Biochemist: The target is a DUF6705 domain-containing protein from Elizabethkingia, possibly just one domain of it, and the binder is a 67-residue minibinder.

Target sequence: MKKLIFSIAIIFFGSYINAQTISLSQVPDQTPNGSYLKDIDNTLPLFTGTWTANFEGKQVTLNISDVIASHPRQILDTHYTSDVVFMRYSVKDANGNQLASTMNKTIANTNIISTFTSPDKNSVAFDYRGEECGIGEGFIILKKIDSNHIKWEYNSTGGLIDPTQCSDYSPNIKSYIPRTLDLTFTKQ

Starting binder: MKEDFKKLVRAFYQFLSVVIIENNVKISPKEVKELQKILEPIFLKNGNPKEVLEQIMEYMKEVFKKR

This is the structural model for those sequences.
Amino acid sequence: MKKLIFSIAIIFFGSYINAQTISLSQVPDQTPNGSYLKDIDNTLPLFTGTWTANFEGKQVTLNISDVIASHPRQILDTHYTSDVVFMRYSVKDANGNQLASTMNKTIANTNIISTFTSPDKNSVAFDYRGEECGIGEGFIILKKIDSNHIKWEYNSTGGLIDPTQCSDYSPNIKSYIPRTLDLTFTKQ
Amino acid sequence: MKEDFKKLVRAFYQFLSVVIIENNVKISPKEVKELQKILEPIFLKNGNPKEVLEQIMEYMKEVFKKR
Repeated sequence: MKKLIFSIAIIFFGSYINAQTISLSQVPDQTPNGSYLKDIDNTLPLFTGTWTANFEGKQVTLNISDVIASHPRQILDTHYTSDVVFMRYSVKDANGNQLASTMNKTIANTNIISTFTSPDKNSVAFDYRGEECGIGEGFIILKKIDSNHIKWEYNSTGGLIDPTQCSDYSPNIKSYIPRTLDLTFTKQ
Repeated sequence: MKEDFKKLVRAFYQFLSVVIIENNVKISPKEVKELQKILEPIFLKNGNPKEVLEQIMEYMKEVFKKR
């Protein structure tokens, strides 16, 4: 914990190069417009593939895409490009009935996209835009345990989304992704 | 104003996730909600997103020192 904030502050000050290629493991909030955040350390490919877990009696499958280079991104008023992976998922109940799936979504319609990698090359963060009306919006952290196991952490941030202000809101809208800070997925 | 605040909150969560993965820490949903409560009054007093983010980073420094 002692160096947590200092690392972020160093990243904010450390760029001498404008409109350039920067490592995806750097925090980009002070990144100039037009920069390319590249996965120089090849961290994203560690997560590509299909991963499964059981959670609260449900069967969860993740499909994490191959790396897509130079995907457009925005933080505040800063526009940049980034190497990304996107995550699709399906969730089935104990009887195999499908409860939720994004497996047929295109990149343009996906709701889970990677943001940054860690300096230690073992973790990737994802932005989760939620379901209808933003239900479940938050962020996901994947951490590599070994070649066949990753750890899942999901934080929902839904306190700033008022579902009653969404015209399509229904009390039946729910997020089925595992709401936990500690779940191991196994590579299929 | 509400749209600017939403953009700030989303930027905050992206930076929070970086703090988590860089330092291998865990933040509970309760802690995330507490951090959200700090953002709103800071933004309302100061509409400059960059200054708000700097204040948040200083606050996070104090929160994570206690872990």

What is the site like?

Structural biologist: It is a surface of strands and loops. The binder's first helix lies across target Ile75, Phe116, Phe139 and Ile141, with Asp127 offering a charge, while its second helix reaches the loop carrying Thr157 and Leu160. All structures and outcomes here are computed, not measured.

Biochemist: The first step mutates the binder with Lys7Tyr. Is that a predicted improvement in binding?

Structural biologist: No, a large regression. Lys7, in the first helix, only grazes target Leu76, yet with tyrosine no reliable binding pose emerges. A rigid ring may be hard to accommodate there.

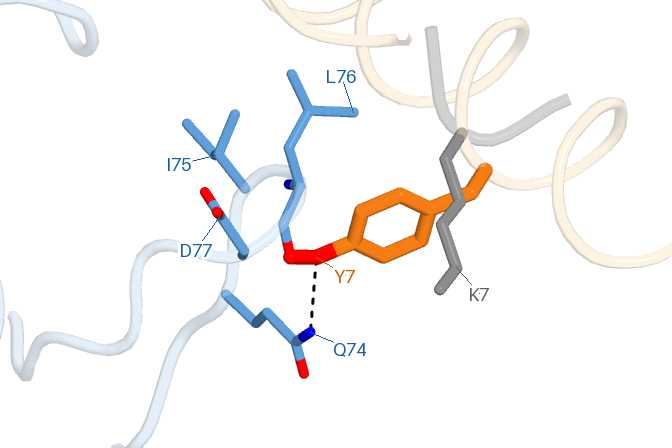
Lys7Tyr near target Ile75 and Leu76, with the old side chain gray, the new one orange and target residues blue. Only one of the repeated predictions is pictured each time, with dashes for its possible hydrogen bonds; the description keeps to bonds found in a majority of the models.

Biochemist: After Lys26Trp, is the binder expected to attach better?

Structural biologist: No, about as before. Lys26, in the loop after the first helix, rests against target Glu153 and hydrogen-bonds to the Leu181 backbone. Tryptophan merely brushes Glu153, and binder Ile27 loses its backbone bond to target Asn155. A new contact between binder Pro49 and target Leu76 may partly compensate. The starting design remains the baseline.

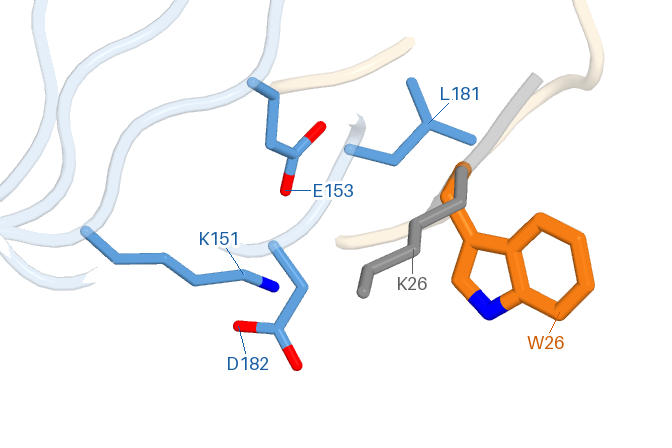
Lys26Trp with target Glu153 and Leu181.

Biochemist: Would Met57Ile likely compromise the binder's hold?

Structural biologist: Unlikely; the predicted hold stays about the same. Met57, in the third helix, has no lasting target contact. Isoleucine reaches target Asp29, but a hydrocarbon offers a carboxylate little. The mutation is set aside.

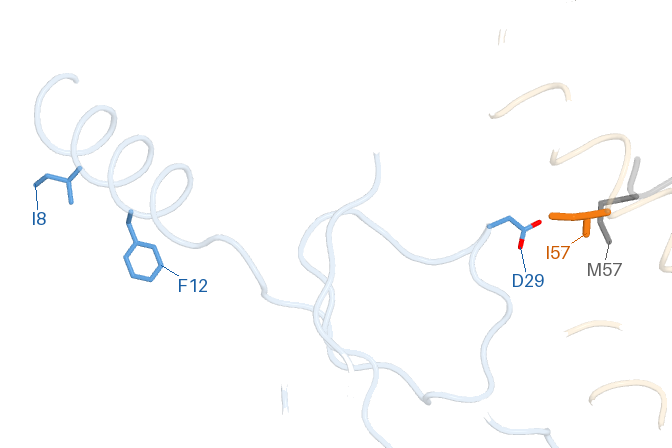
Met57Ile with target Ile8, Phe12 and Asp29.

Biochemist: Assess whether Gln14Thr damages binding.

Structural biologist: It doesn't; predicted binding improves. Gln14, midway along the first helix, lies against target Ile75 and Thr115. Threonine keeps Thr115, trades Ile75 for Phe116 and hydrogen-bonds to Asp127. A short side chain bearing both a methyl and a hydroxyl plausibly suits this mixed patch. This becomes the baseline.

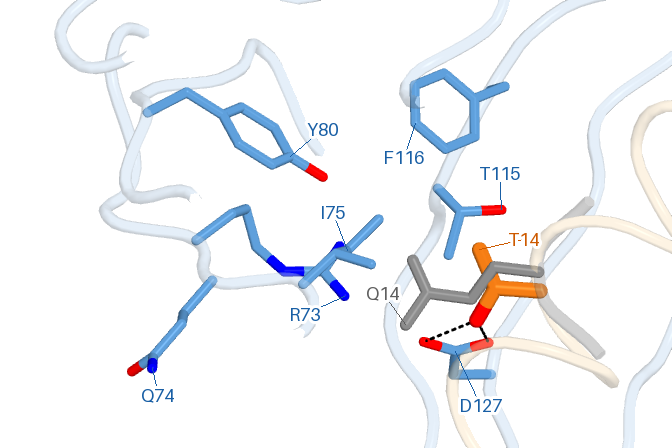
Gln14Thr among target Ile75, Thr115, Phe116 and Asp127.

Biochemist: Do Tyr13Trp and Glu22Tyr together represent an improvement?

Structural biologist: No; modelled binding is neither better nor worse. Tryptophan keeps Tyr13's contacts with target Phe139 and Thr157 but loses Gly138 and the hydrogen bond to Thr157. At the helix's end, Glu22 meets only target Pro119, whereas tyrosine also reaches Leu4, Val27 and Ser118 and bonds to the Gln26 backbone. Gains and losses may cancel, and neither mutation is kept.

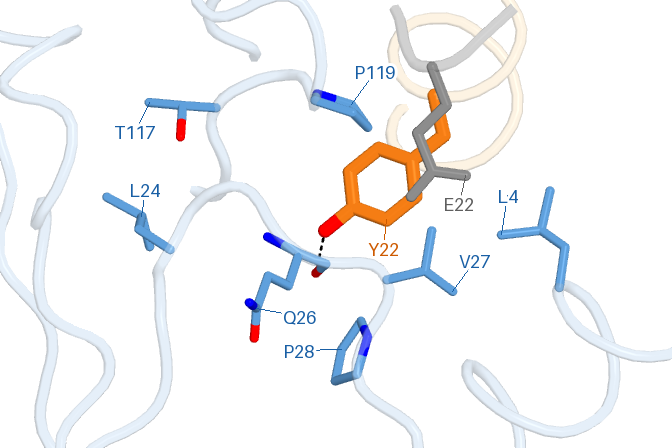
Glu22Tyr with target Leu4, Gln26, Val27 and Pro119.

Biochemist: With Lys2Tyr and Tyr13Phe, does the binder attach better?

Structural biologist: No, about as before in the predictions. Lys2, at the helix's start, skims target Asp162 and Gln165; tyrosine bonds to the Asp162 backbone and leans on Gln165. Phe13 lacks the hydroxyl that bonded to target Thr157, but its ring still meets Thr157 and Phe139. That hydroxyl seems dispensable, at least in this pairing. The baseline stands.

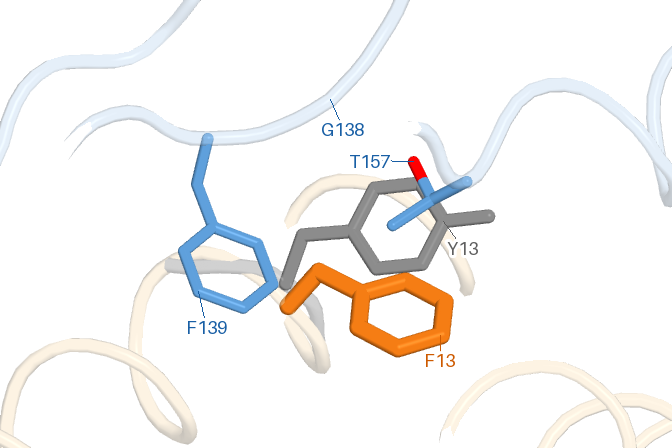
Tyr13Phe beside target Gly138, Phe139 and Thr157.

Biochemist: Would Ser17Arg likely compromise the hold?

Structural biologist: Yes, the predicted hold suffers severely. Ser17 sits against target Phe139, in the middle of the interface, and the arginine variant has no dependable pose. There is probably too little room for a long, charged side chain.

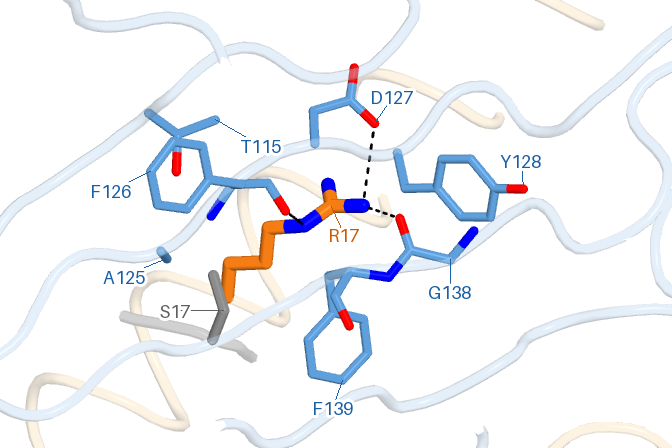
Ser17Arg near target Ala125, Asp127 and Phe139.

Biochemist: Assess whether Lys6Met with Ile21His damages binding.

Structural biologist: It does; predicted binding suffers greatly. In the baseline, Lys6 touches target Leu160, and Ile21 nestles among target Thr117, Ser118, Ser123 and Ile141. The variant finds no convincing placement. A polar ring in that snug spot is my suspect, but neither mutation is tried alone.

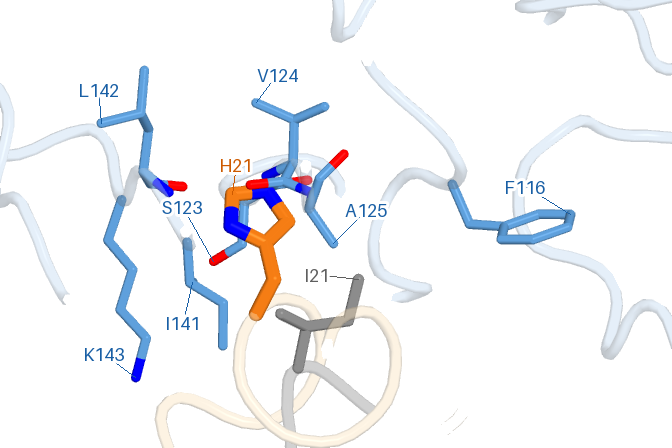
Ile21His, overlaid on the earlier design's pose, near target Phe116, Ser123 and Ile141.

Biochemist: Is Ser17Leu with Lys50Asp an improvement?

Structural biologist: No, a large predicted regression, again without a trustworthy pose. Lys50, in the third helix, has no stable target contact, while Ser17 faces target Phe139. Given the arginine result, I suspect bulk at position 17, even when hydrophobic, though the charge reversal at 50 could contribute.

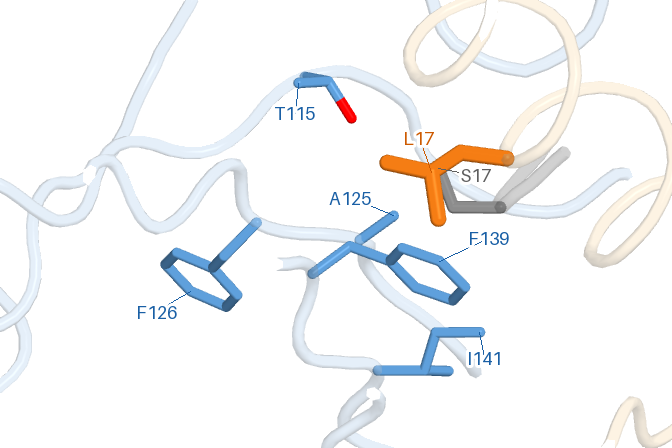
Ser17Leu near target Ala125, Phe139 and Ile141.

Biochemist: After Gln36Phe, does the binder attach better?

Structural biologist: Yes, it is predicted to attach better. Gln36, in the second helix, hardly reaches target Thr157 in the baseline; phenylalanine settles against Leu160. The pose shifts, bringing binder Phe12 onto target Leu160 and binder Val9 onto target Ile161. Binder Arg10 leaves target Glu137 and forms a salt bridge with Asp127, while Thr14 loses its bond to that aspartate. Better burial of the greasy loop probably outweighs the losses. The baseline now carries Thr14 and Phe36.

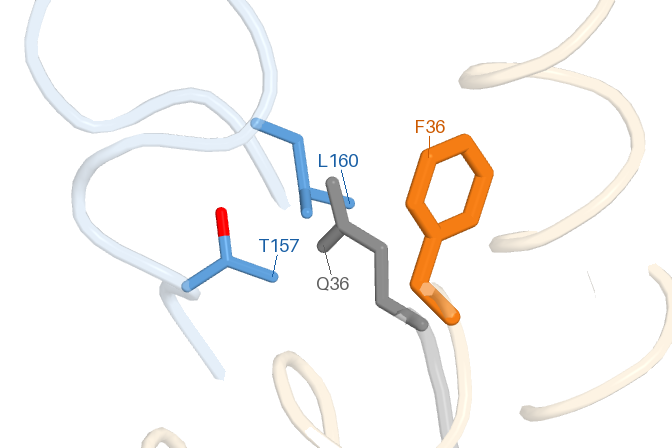
Gln36Phe beside target Thr157 and Leu160.

Biochemist: Would Glu22Asn with Met57Ile likely compromise the hold?

Structural biologist: Unlikely; the modelled hold tightens. Glu22 now only skims target Val27, whereas the shorter, neutral asparagine rests on Pro119. Position 57 makes no persistent contact with either side chain. Met57Ile alone made little difference earlier, which hints at Asn22, but that was another baseline, so the credit stays with the pair. Both are carried forward.

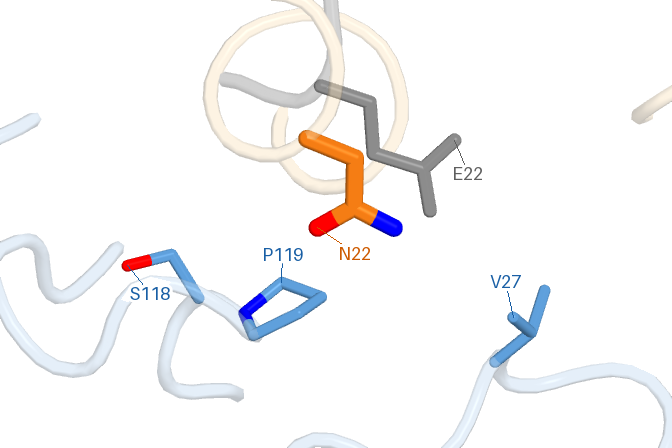
Glu22Asn with target Val27, Ser118 and Pro119.

Biochemist: Assess whether Lys7Asp damages binding.

Structural biologist: It doesn't; predicted binding is stable. Lys7 brushes target Gln74 and Leu76, while aspartate contacts Ile75 and Leu76 and bonds to the Leu76 backbone. Binder Tyr13 gains backbone partners on the target, but binder Lys6 and Val9 lose target Ile161, perhaps offsetting the gains. This position tolerates a small acid, although the mutation is not kept.

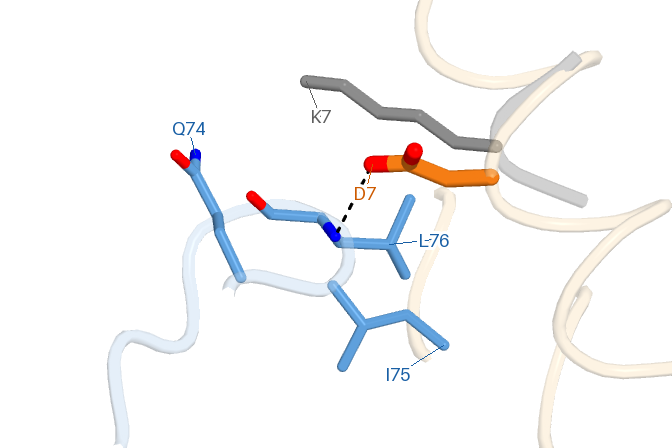
Lys7Asp beside target Gln74, Ile75 and Leu76.

Biochemist: Does Ser28Thr represent an improvement?

Structural biologist: No; computed binding is essentially unchanged. Both side chains at this loop position only graze target Asn155 and Leu181, so the added methyl apparently finds little to do. Binder Tyr13 loses its packing against target Thr157 without evident cost. Serine stays.

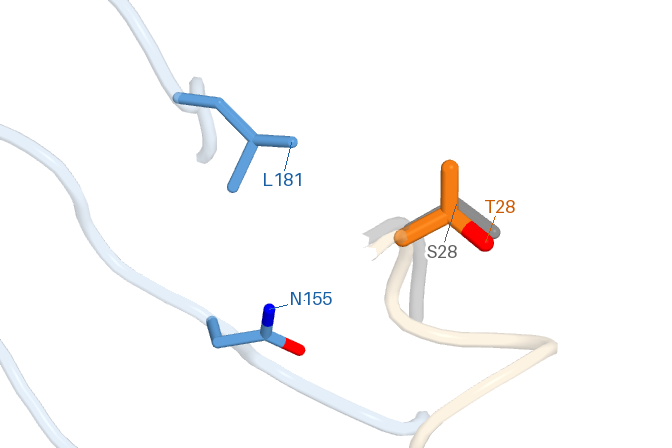
Ser28Thr near target Asn155 and Leu181.

Biochemist: After Asn22Gln, is the binder expected to attach better?

Structural biologist: No, about as before. Glutamine retains the contact with target Pro119 and adds a hydrogen bond to the Ser25 backbone, while binder Lys26 loses its salt bridge to target Glu153. Either neutral amide seems to serve, and the baseline keeps asparagine.

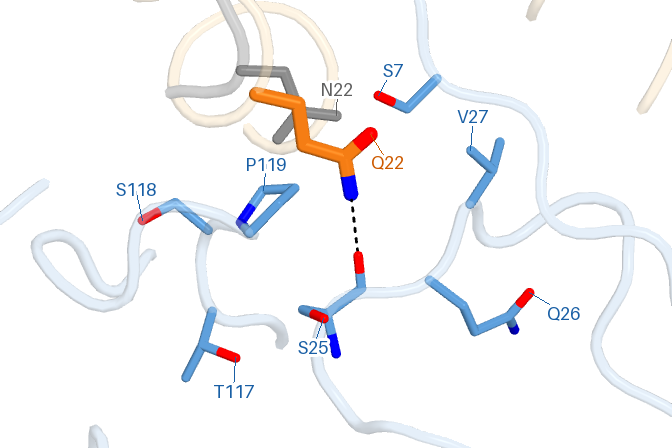
Asn22Gln with target Ser25, Val27 and Pro119.

Biochemist: Would Leu8Phe with Ile27Trp likely compromise the hold?

Structural biologist: Yes, the predicted hold weakens. Position 8, in the first helix, still only grazes target Leu76, and position 27, in the loop, keeps its backbone bond to target Asn155. The contacts don't explain the decline. The larger rings might disturb the binder's own packing, but their effects can't be separated. Neither is kept.

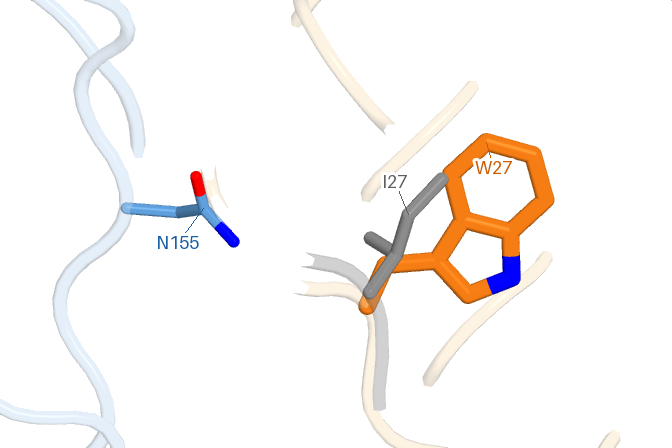
Ile27Trp beside target Asn155.

Biochemist: Which design comes out best overall?

Structural biologist: The one carrying Gln14Thr, Glu22Asn, Gln36Phe and Met57Ile. Its predicted binding is far better than the starting design's, and its interface is modelled with confidence.

Final binder: MKEDFKKLVRAFYTFLSVVIINNNVKISPKEVKELFKILEPIFLKNGNPKEVLEQIIEYMKEVFKKR

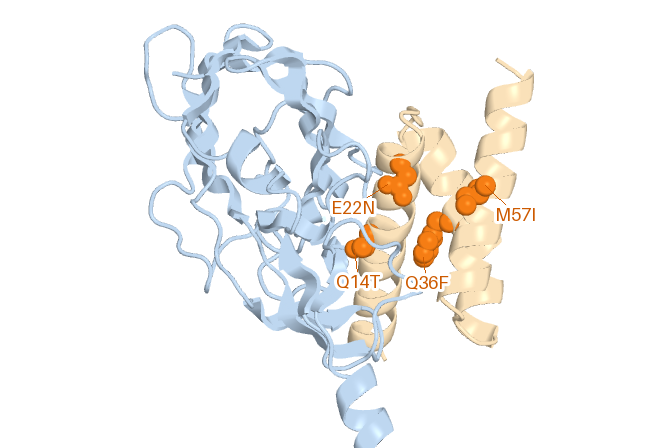
The whole final complex, with the target pale blue, the binder pale orange and side chains that differ from the start as orange spheres.

Biochemist: So what does this target want from a binder?

Structural biologist: The predictions favor a largely hydrophobic helix face with compact side chains at its center. That means an aromatic at binder position 13 and a small serine at 17, both against target Phe139, threonine at 14 against Phe116, and isoleucines at 20 and 21 against Ile141. They also favor covering the target's Leu160 and Ile161 loop with binder Val9, Phe12 and Phe36.

Polar contacts complete the modelled interface: binder Arg10 pairs with target Asp127, binder Asn24 with target Lys143, and the backbone of binder Ile27 with target Asn155. A neutral amide suits position 22, beside target Pro119.

The predictions argue against tyrosine at 7 and bulk at 17. Less certainly, because the mutations come in pairs, they discourage histidine at 21 and larger rings at 8 and 27. Extra contacts at the rim often leave predicted binding unchanged, so a new hydrogen bond is best weighed against whatever is lost elsewhere.